# Side-chain swaps in a minibinder against ribosome-binding factor A

The target is ribosome-binding factor A from Ligilactobacillus salivarius.

Target sequence: MAQHFRVGRLSQEIQREVNDILLKRVRDPRVKDVTITGVEVSGDLQHATIYYSILSDKASDEKKVQTGLDKATSLIRGELGHRLSIYVTPEIKFERDKSVQYGDHINELLRKLHSTDKF

Starting binder sequence: QSLEERKEDKMREKVIADLYRFRNYLKKQLRYTKRQIREGTGGSPERLKRFADKLFRRIKKAARNIRELEAQ

Here is the predicted structure of the unmutated complex.
């Protein structure tokens, strides 16, 4: 019970702070158009996965954004440490929003039904 | 009904269920994005409005796919 409450609050706080850090502190042009869509924090509060999305559907743009976020990870974690009121700042990683993977899955399934799918 | 036809029917039912789950996830994200715009959080309002438009278009596409598959 109490652990779930702390995880939920920390996830929301991380999402707010990472959005601000990306807006104000990260100058890499590759990450200027990133939207943070969610944060999952491990039960021990030691790891956080930060989900993001971009407007472009191009795989090359996704790769550039991922590279830029990976490169900025240490700076972002450092800034989080100054902003969060917690004893140990979680390790962070950036992943594409789950909707991208799920959308690809849906498109694959629709293709397998292809004999009835004339667009 | 042949075995191939039954397999296709089961696949269609699974795709419909997955589309509903996908649409519901997108609706949740759209609500959250609208809250960010309203509260002035999450970055530029202009970028967030464009992201919300993208979510809305994907929701509509999912709904269209559901209607088409259910009509079969």
């Amino acid at each position: 019970m109490a652990q779930h409450f702390r995880v939920g609050r920390l996830s929301q706080e991380i999402q707010r702070e990472v959005n601000d850090i990306l807006l104000k502190r990260v100058r890499d042009p590759r990450v200027k158009d990133v939207t943070i869509t969610g944060v999952e924090v491990s039960g021990d509060l030691q790891h956080a996965t930060i989900y993001y999305s971009i407007l472009s559907d191009k795989a090359s743009d996704e790769k550039k954004v991922q590279t830029g976020l990976d490169k900025a990870t240490s700076l972002i974690r450092g800034e989080l440490g100054h902003r969060l009121s917690i004893y140990v700042t979680p390790e962070i990683k950036f992943e594409r929003d789950k909707s991208v993977q799920y959308g690809d899955h849906i498109n694959e399934l629709l293709r397998k039904l292809h004999s009835t799918d004339k667009f | 009904q042949s075995l191939e036809e039954r397999k296709e029917d089961k696949m269609r039912e699974k795709v419909i269920a997955d589309l509903y789950r996908f649409r519901n996830y997108l609706k949740k994200q759209l609500r959250y994005t609208k809250r960010q715009i309203r509260e002035g959080t999450g970055g530029s309002p202009e970028r967030l409005k464009r992201f919300a438009d993208k979510l809305f278009r994907r929701i509509k596409k999912a709904a269209r796919n559901i209607r088409e598959l259910e009509a079969q």

All structures and changes in binding described here are computed predictions, not measurements.

(1) The first mutant pairs K54W with R58Q and is expected to hurt binding relative to the starting design. It gives up the salt bridge from binder Lys54 to target Asp57 and the hydrogen bonds from binder Arg58 to target Ser99. Either loss could matter, but the mutant cannot be placed reliably on the target.

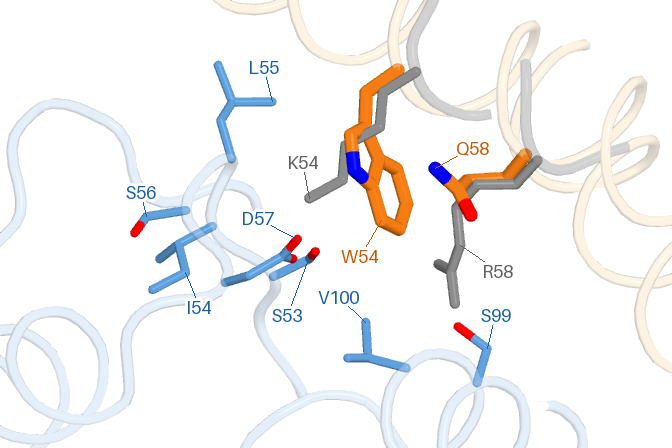
K54W and R58Q near target Ile54, Leu55, Asp57 and Ser99, with old side chains gray, new ones orange and target residues blue. Throughout, dashed lines are the polar contacts of just the one model drawn; a bond that most other predictions lack is treated as absent in the text.

(2) Swapping in L26M and E68K is expected to hurt. Binder Leu26 only grazes target Ser99, and binder Glu68 has no lasting partner. These sparse contacts do not explain the result, and the mutant's position is uncertain.

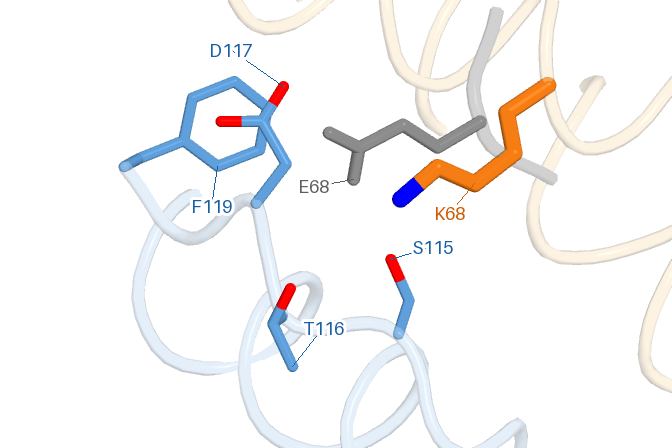
E68K beside target Ser115, Thr116, Asp117 and Phe119.

(3) Together, R47F and R58M are expected to help, and both enter the best design so far. Binder Arg47 hydrogen-bonds to target Val34 and Thr35, whereas phenylalanine lies against both, along with Asp33 and Leu55. Binder Met58 abandons the bonds to target Ser99 and merely brushes Phe119. Broader packing may outweigh the lost bonds, though neither swap is isolated.

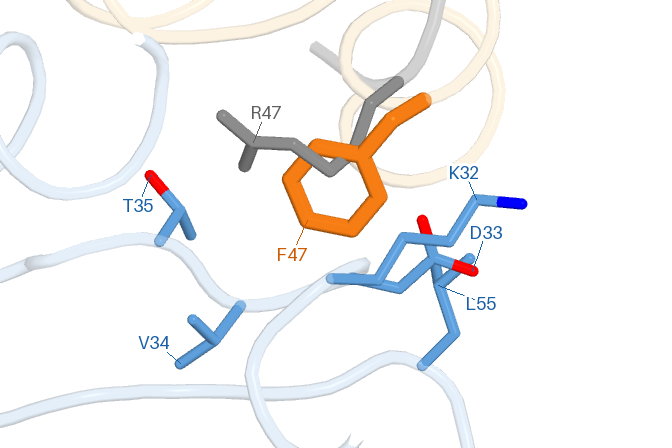
R47F with target Asp33, Val34, Thr35 and Leu55.

(4) On its own, F47K is expected to hurt greatly. The lysine stays against target Asp33 and Val34 and bonds to the Val34 backbone, but no longer covers Thr35 or Leu55. Binder Asp18 also parts from target Tyr102. In this setting, the ring's broad nonpolar face seems worth more than a hydrogen bond.

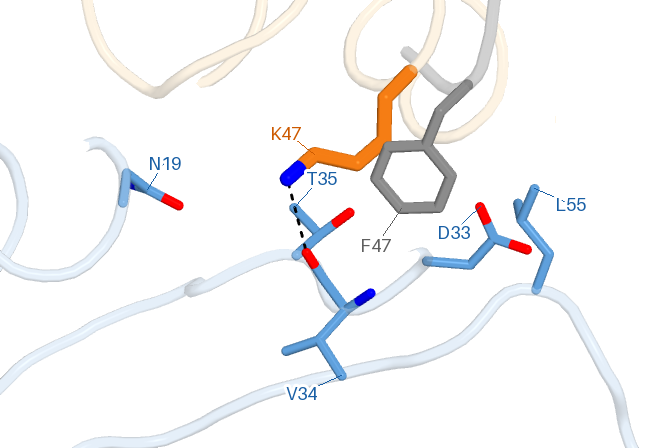
F47K with target Asp33, Val34, Thr35 and Leu55.

(5) The mutant carrying Y25Q and G42K is expected to hurt binding. Binder Tyr25 hydrogen-bonds to target Asp97 and rests on Ser99, while glutamine holds neither. Binder Lys42 only skims target Asp20 and Leu23. Losing the tyrosine is a plausible cause, but the loop swap may contribute.

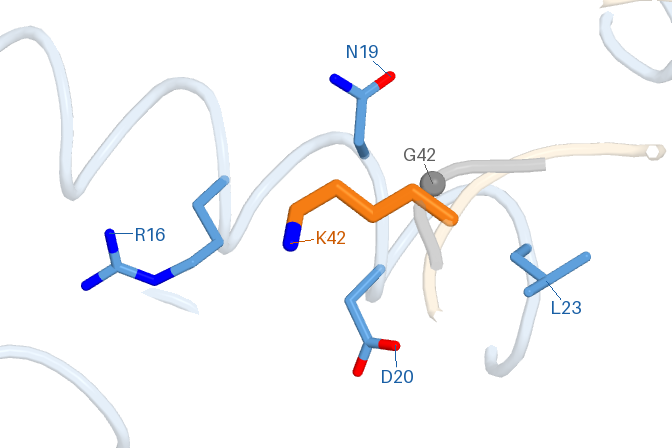
G42K near target Asn19, Asp20 and Leu23.

(6) Combining F22Y with F47V is expected to hurt badly. In the binder's first helix, Tyr22 retains target Tyr102 and Gly103 but loses Ser99, Ile106 and Phe119, perhaps because its hydroxyl fits poorly there. In the second helix, the short Val47 reaches only target Asp33. Packing thus shrinks at two sites at once.

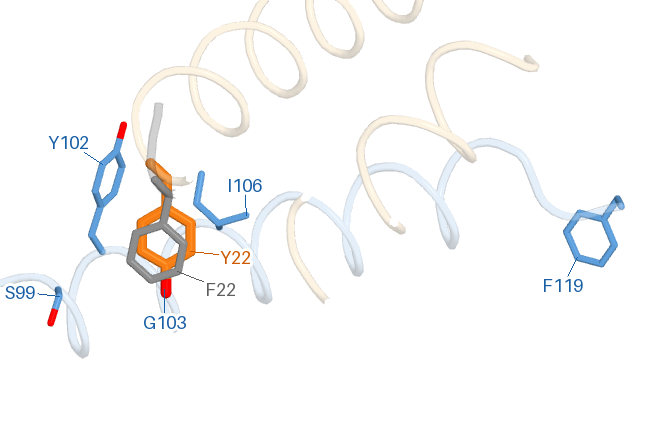
F22Y among target Ser99, Tyr102, Gly103, Ile106 and Phe119.

(7) The swap G43M, in the loop between the binder's helices, is expected to hurt. Glycine hardly meets target Leu23, while methionine settles against Leu23, Val34 and Thr35, so the contacts do not explain the loss. The turn may need backbone angles that glycine adopts more easily than other residues.

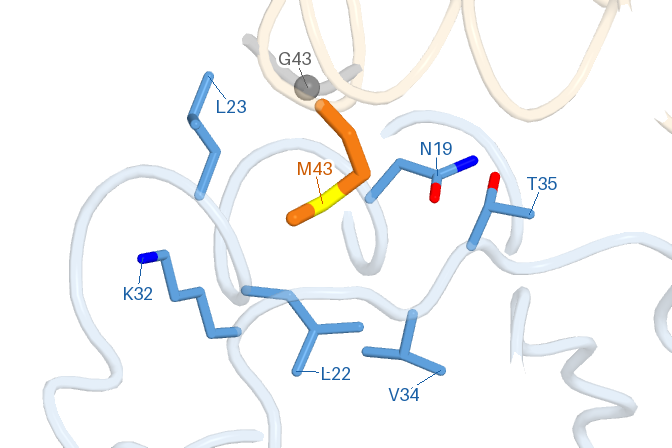
G43M beside target Leu23, Val34 and Thr35.

(8) Q29L with G43I is expected to hurt. Binder Leu29 touches target Thr37 but cannot make glutamine's hydrogen bond to its backbone. Binder Ile43 gains target Thr35, although its branched side chain may strain the turn. The bond from binder Lys54 to the target Ile54 backbone also disappears.

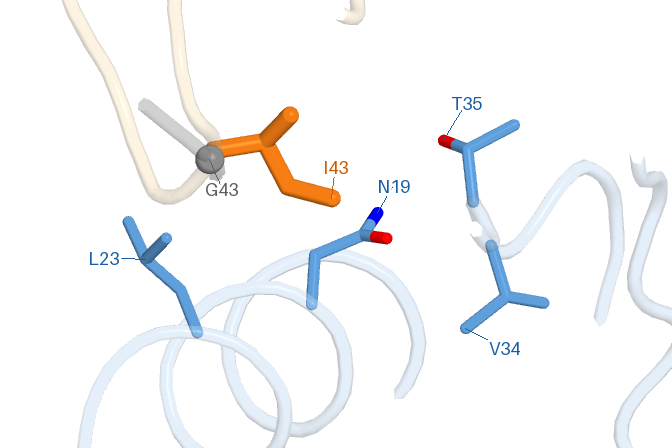
G43I near target Leu23, Val34 and Thr35.

(9) Introducing F51S and R64T is expected to hurt. Binder Phe51 spans target Thr35, Thr37 and Ser53 on the strands, plus loop residue Leu55, a surface that serine scarcely reaches. Binder Thr64 forfeits arginine's salt bridge to target Asp117, so lost packing and lost charge pairing cannot be separated.

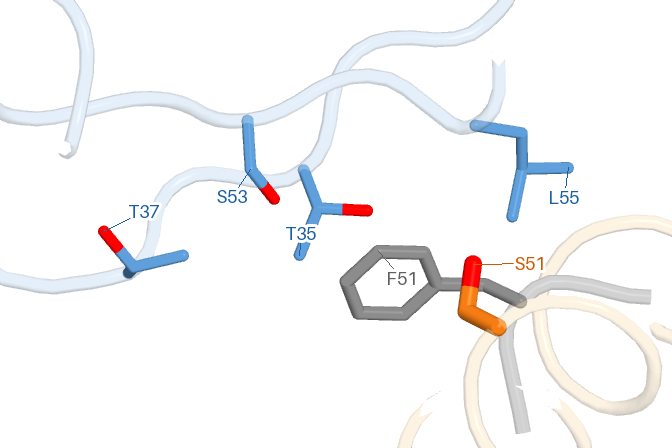
F51S with target Thr35, Thr37, Ser53 and Leu55.

(10) The pair Y25N and F51V is expected to hurt. Binder Asn25 lacks the bond to target Asp97, and binder Val51 keeps only target Leu55. Valine is nonpolar, so its retreat from the strands suggests that reach matters here, though either swap could drive the outcome.

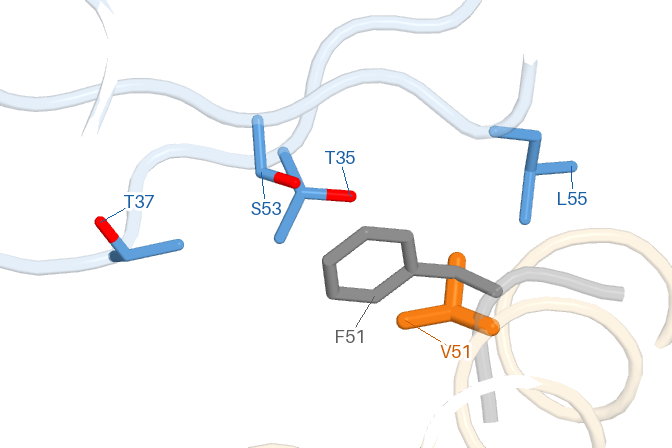
F51V with target Thr35, Thr37, Ser53 and Leu55.

(11) Made alone, G42Y is expected to hurt. The tyrosine leans on target Arg16 and hydrogen-bonds to it, where glycine has only faint contact with target Asn19 and Leu23. As at binder position 43, new contacts bring no benefit, which again hints that the loop needs glycine's freedom.

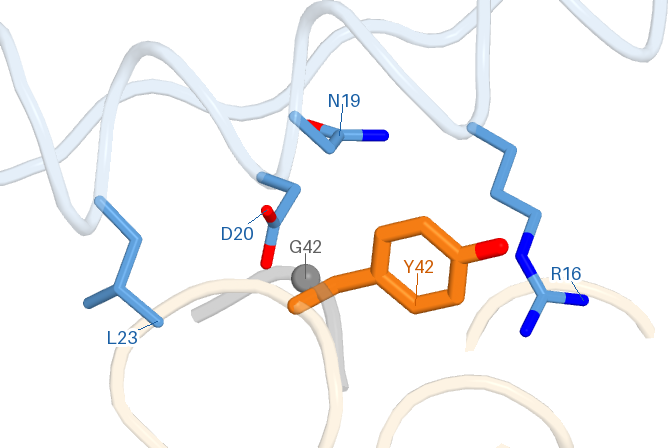
G42Y near target Arg16, Asn19 and Leu23.

(12) Y32K is expected to make little difference and is not carried forward. Binder Tyr32 rests against target Gln15, while lysine just brushes Thr37. Meanwhile, binder Asp18 trades target Tyr102 for His105, and the binder Gly42 backbone gains a bond to target Thr35. The tyrosine's contact appears dispensable or readily offset.

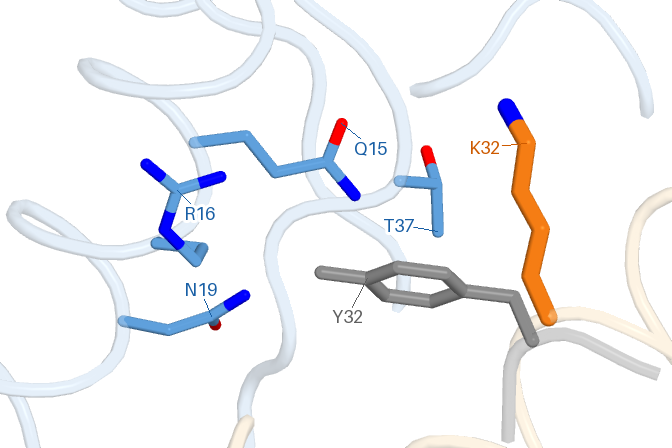
Y32K with target Gln15, Arg16, Asn19 and Thr37.

(13) The single swap F51W is expected to help and joins the best design so far. Tryptophan keeps target Thr35, Ser53 and Leu55 and exchanges Thr37 for Val100, while binder Asp18 leaves target Ile106. The larger ring probably suits this site by bridging the strands and a nonpolar side chain on the neighboring helix.

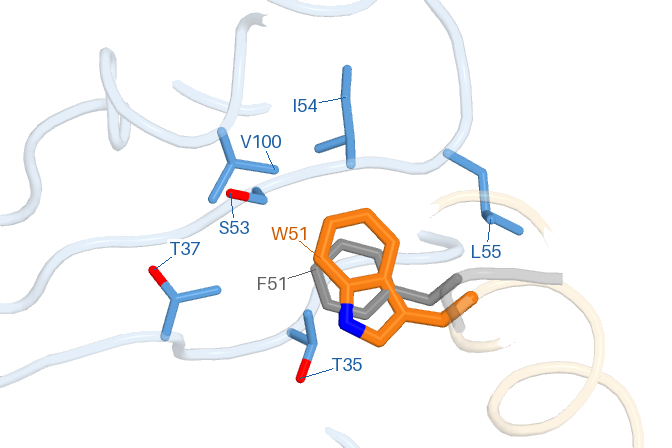
F51W among target Thr35, Thr37, Ser53, Leu55 and Val100.

(14) E8Y combined with F47K is expected to help, making this mutant the best design so far. Binder Glu8 hardly reaches the target, but tyrosine lies against target Leu113 and Thr116. The binder shifts, and its Lys47 bonds to the backbone of target Lys32 and Val34 while touching Thr35. Binder Arg12 gains target Leu113, and binder Tyr25 trades its bond to target Asp97 for contact with Lys98 and Tyr102. Since F47K alone is strongly unfavorable in mutant 4, its effect seems to depend on context, here Tyr8, Trp51 and the new placement.

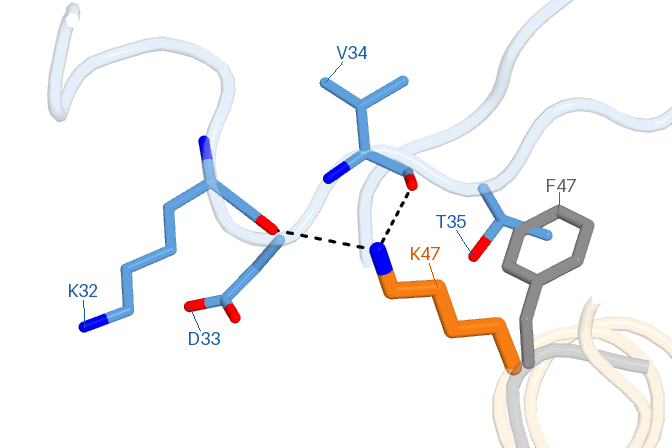
F47K with target Lys32, Val34 and Thr35, the old binder overlaid on the new pose.

(15) F22L together with K47T is expected to hurt severely. Binder Leu22 meets the same target residues as phenylalanine, Tyr102, Gly103 and Ile106, though without a flat ring. Binder Thr47 keeps target Thr35 but loses both backbone hydrogen bonds, probably for lack of length. Either change may be costly.

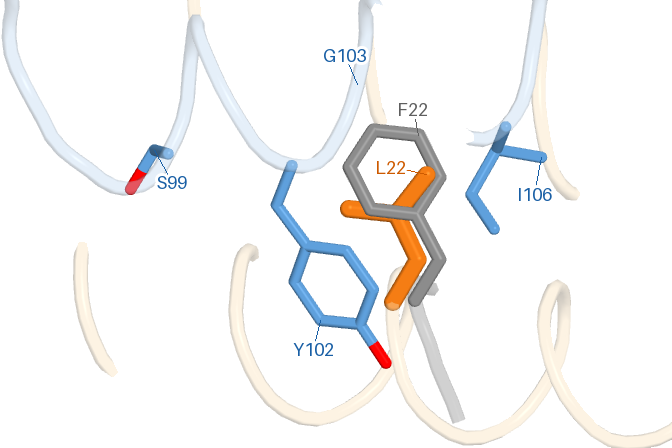
F22L beside target Tyr102, Gly103 and Ile106.

(16) The swaps K54F and L55N are expected to hurt greatly. Binder Phe54 finds target Val100 but sacrifices the Asp57 salt bridge and the bond to the Ile54 backbone. Binder Asn55 loses a glancing contact with target Ser99 and may also destabilize its own helix. Read alongside mutant 1, this suggests that an aromatic ring is a poor substitute for Lys54.

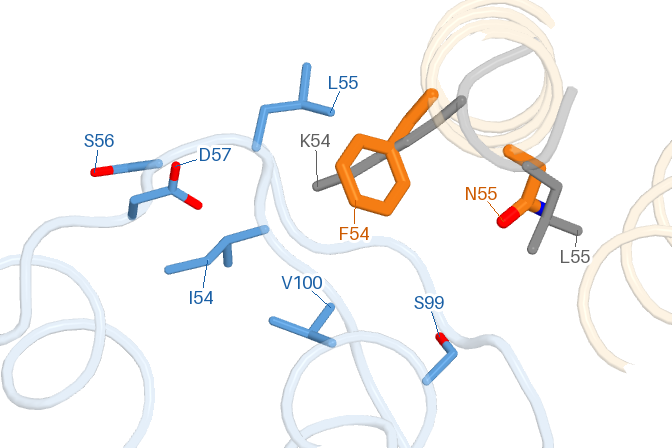
K54F and L55N near target Ile54, Asp57, Ser99 and Val100.

(17) Making Y8I and V15A is expected to hurt substantially. Both original binder residues touch target Leu113, and neither smaller replacement does. The binder moves, leaving its Ile8 on target Thr116 and its Ala15 on target Leu109. Reduced burial of Leu113 is a likely cost, which cannot be assigned to one swap.

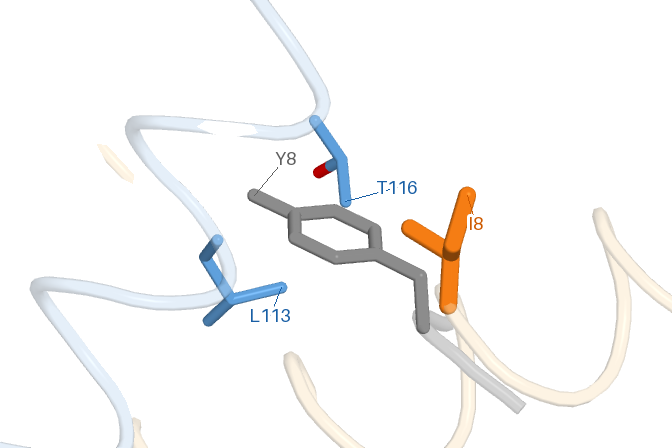
Y8I with target Leu113 and Thr116, the old binder overlaid on the new pose.

(18) Y25R paired with S44P is expected to hurt badly. Binder Tyr25 nestles against target Lys98, Ser99 and Tyr102, whereas arginine only skims the latter two and may be repelled by Lys98. Binder Pro44 gains target Leu23 but could distort the loop, since nearby binder Gln36 and Thr41 lose target Gln15 and Gln12, respectively.

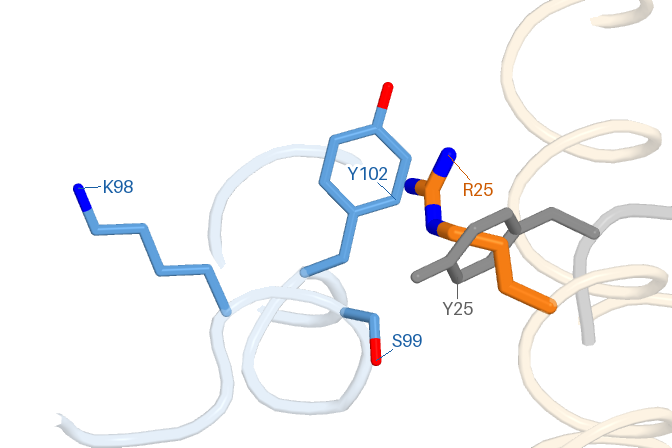
Y25R beside target Lys98, Ser99 and Tyr102.

The best design overall is mutant 14. It differs from the start by E8Y, R47K, F51W and R58M, and is predicted to bind far better.

Final binder sequence: QSLEERKYDKMREKVIADLYRFRNYLKKQLRYTKRQIREGTGGSPEKLKRWADKLFRMIKKAARNIRELEAQ

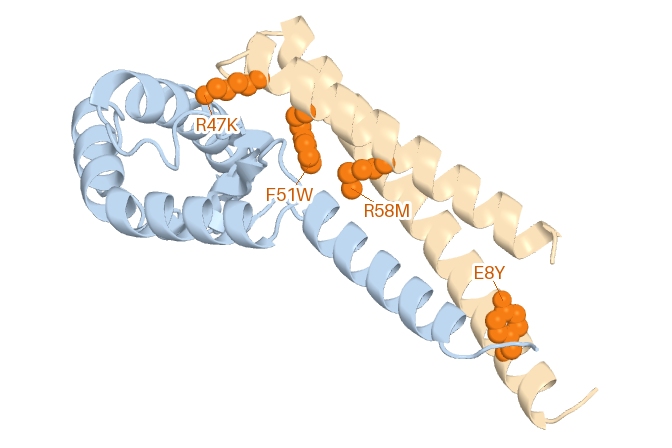
The whole final complex, with the target pale blue, the binder pale orange and side chains that differ from the start as orange spheres.

Along the binder's first helix, the predictions favor aromatic and nonpolar side chains: Tyr8, Met11 and Val15 around target Leu113, Phe22 against target Tyr102, Gly103 and Ile106, and Tyr25 beside target Lys98 and Ser99. Support for these positions comes from modelled contacts and paired swaps, so their individual weights remain uncertain.

On the second helix, they favor a large ring at position 51, with tryptophan preferred to phenylalanine, and a lysine at 54 to pair with target Asp57. Binder position 47 depends on its surroundings, suiting phenylalanine in the earlier placement and accepting a backbone-bonding lysine in the later one. The predictions argue against shrinking these side chains, and against replacing binder Gly42 or Gly43, even when a larger residue adds contacts.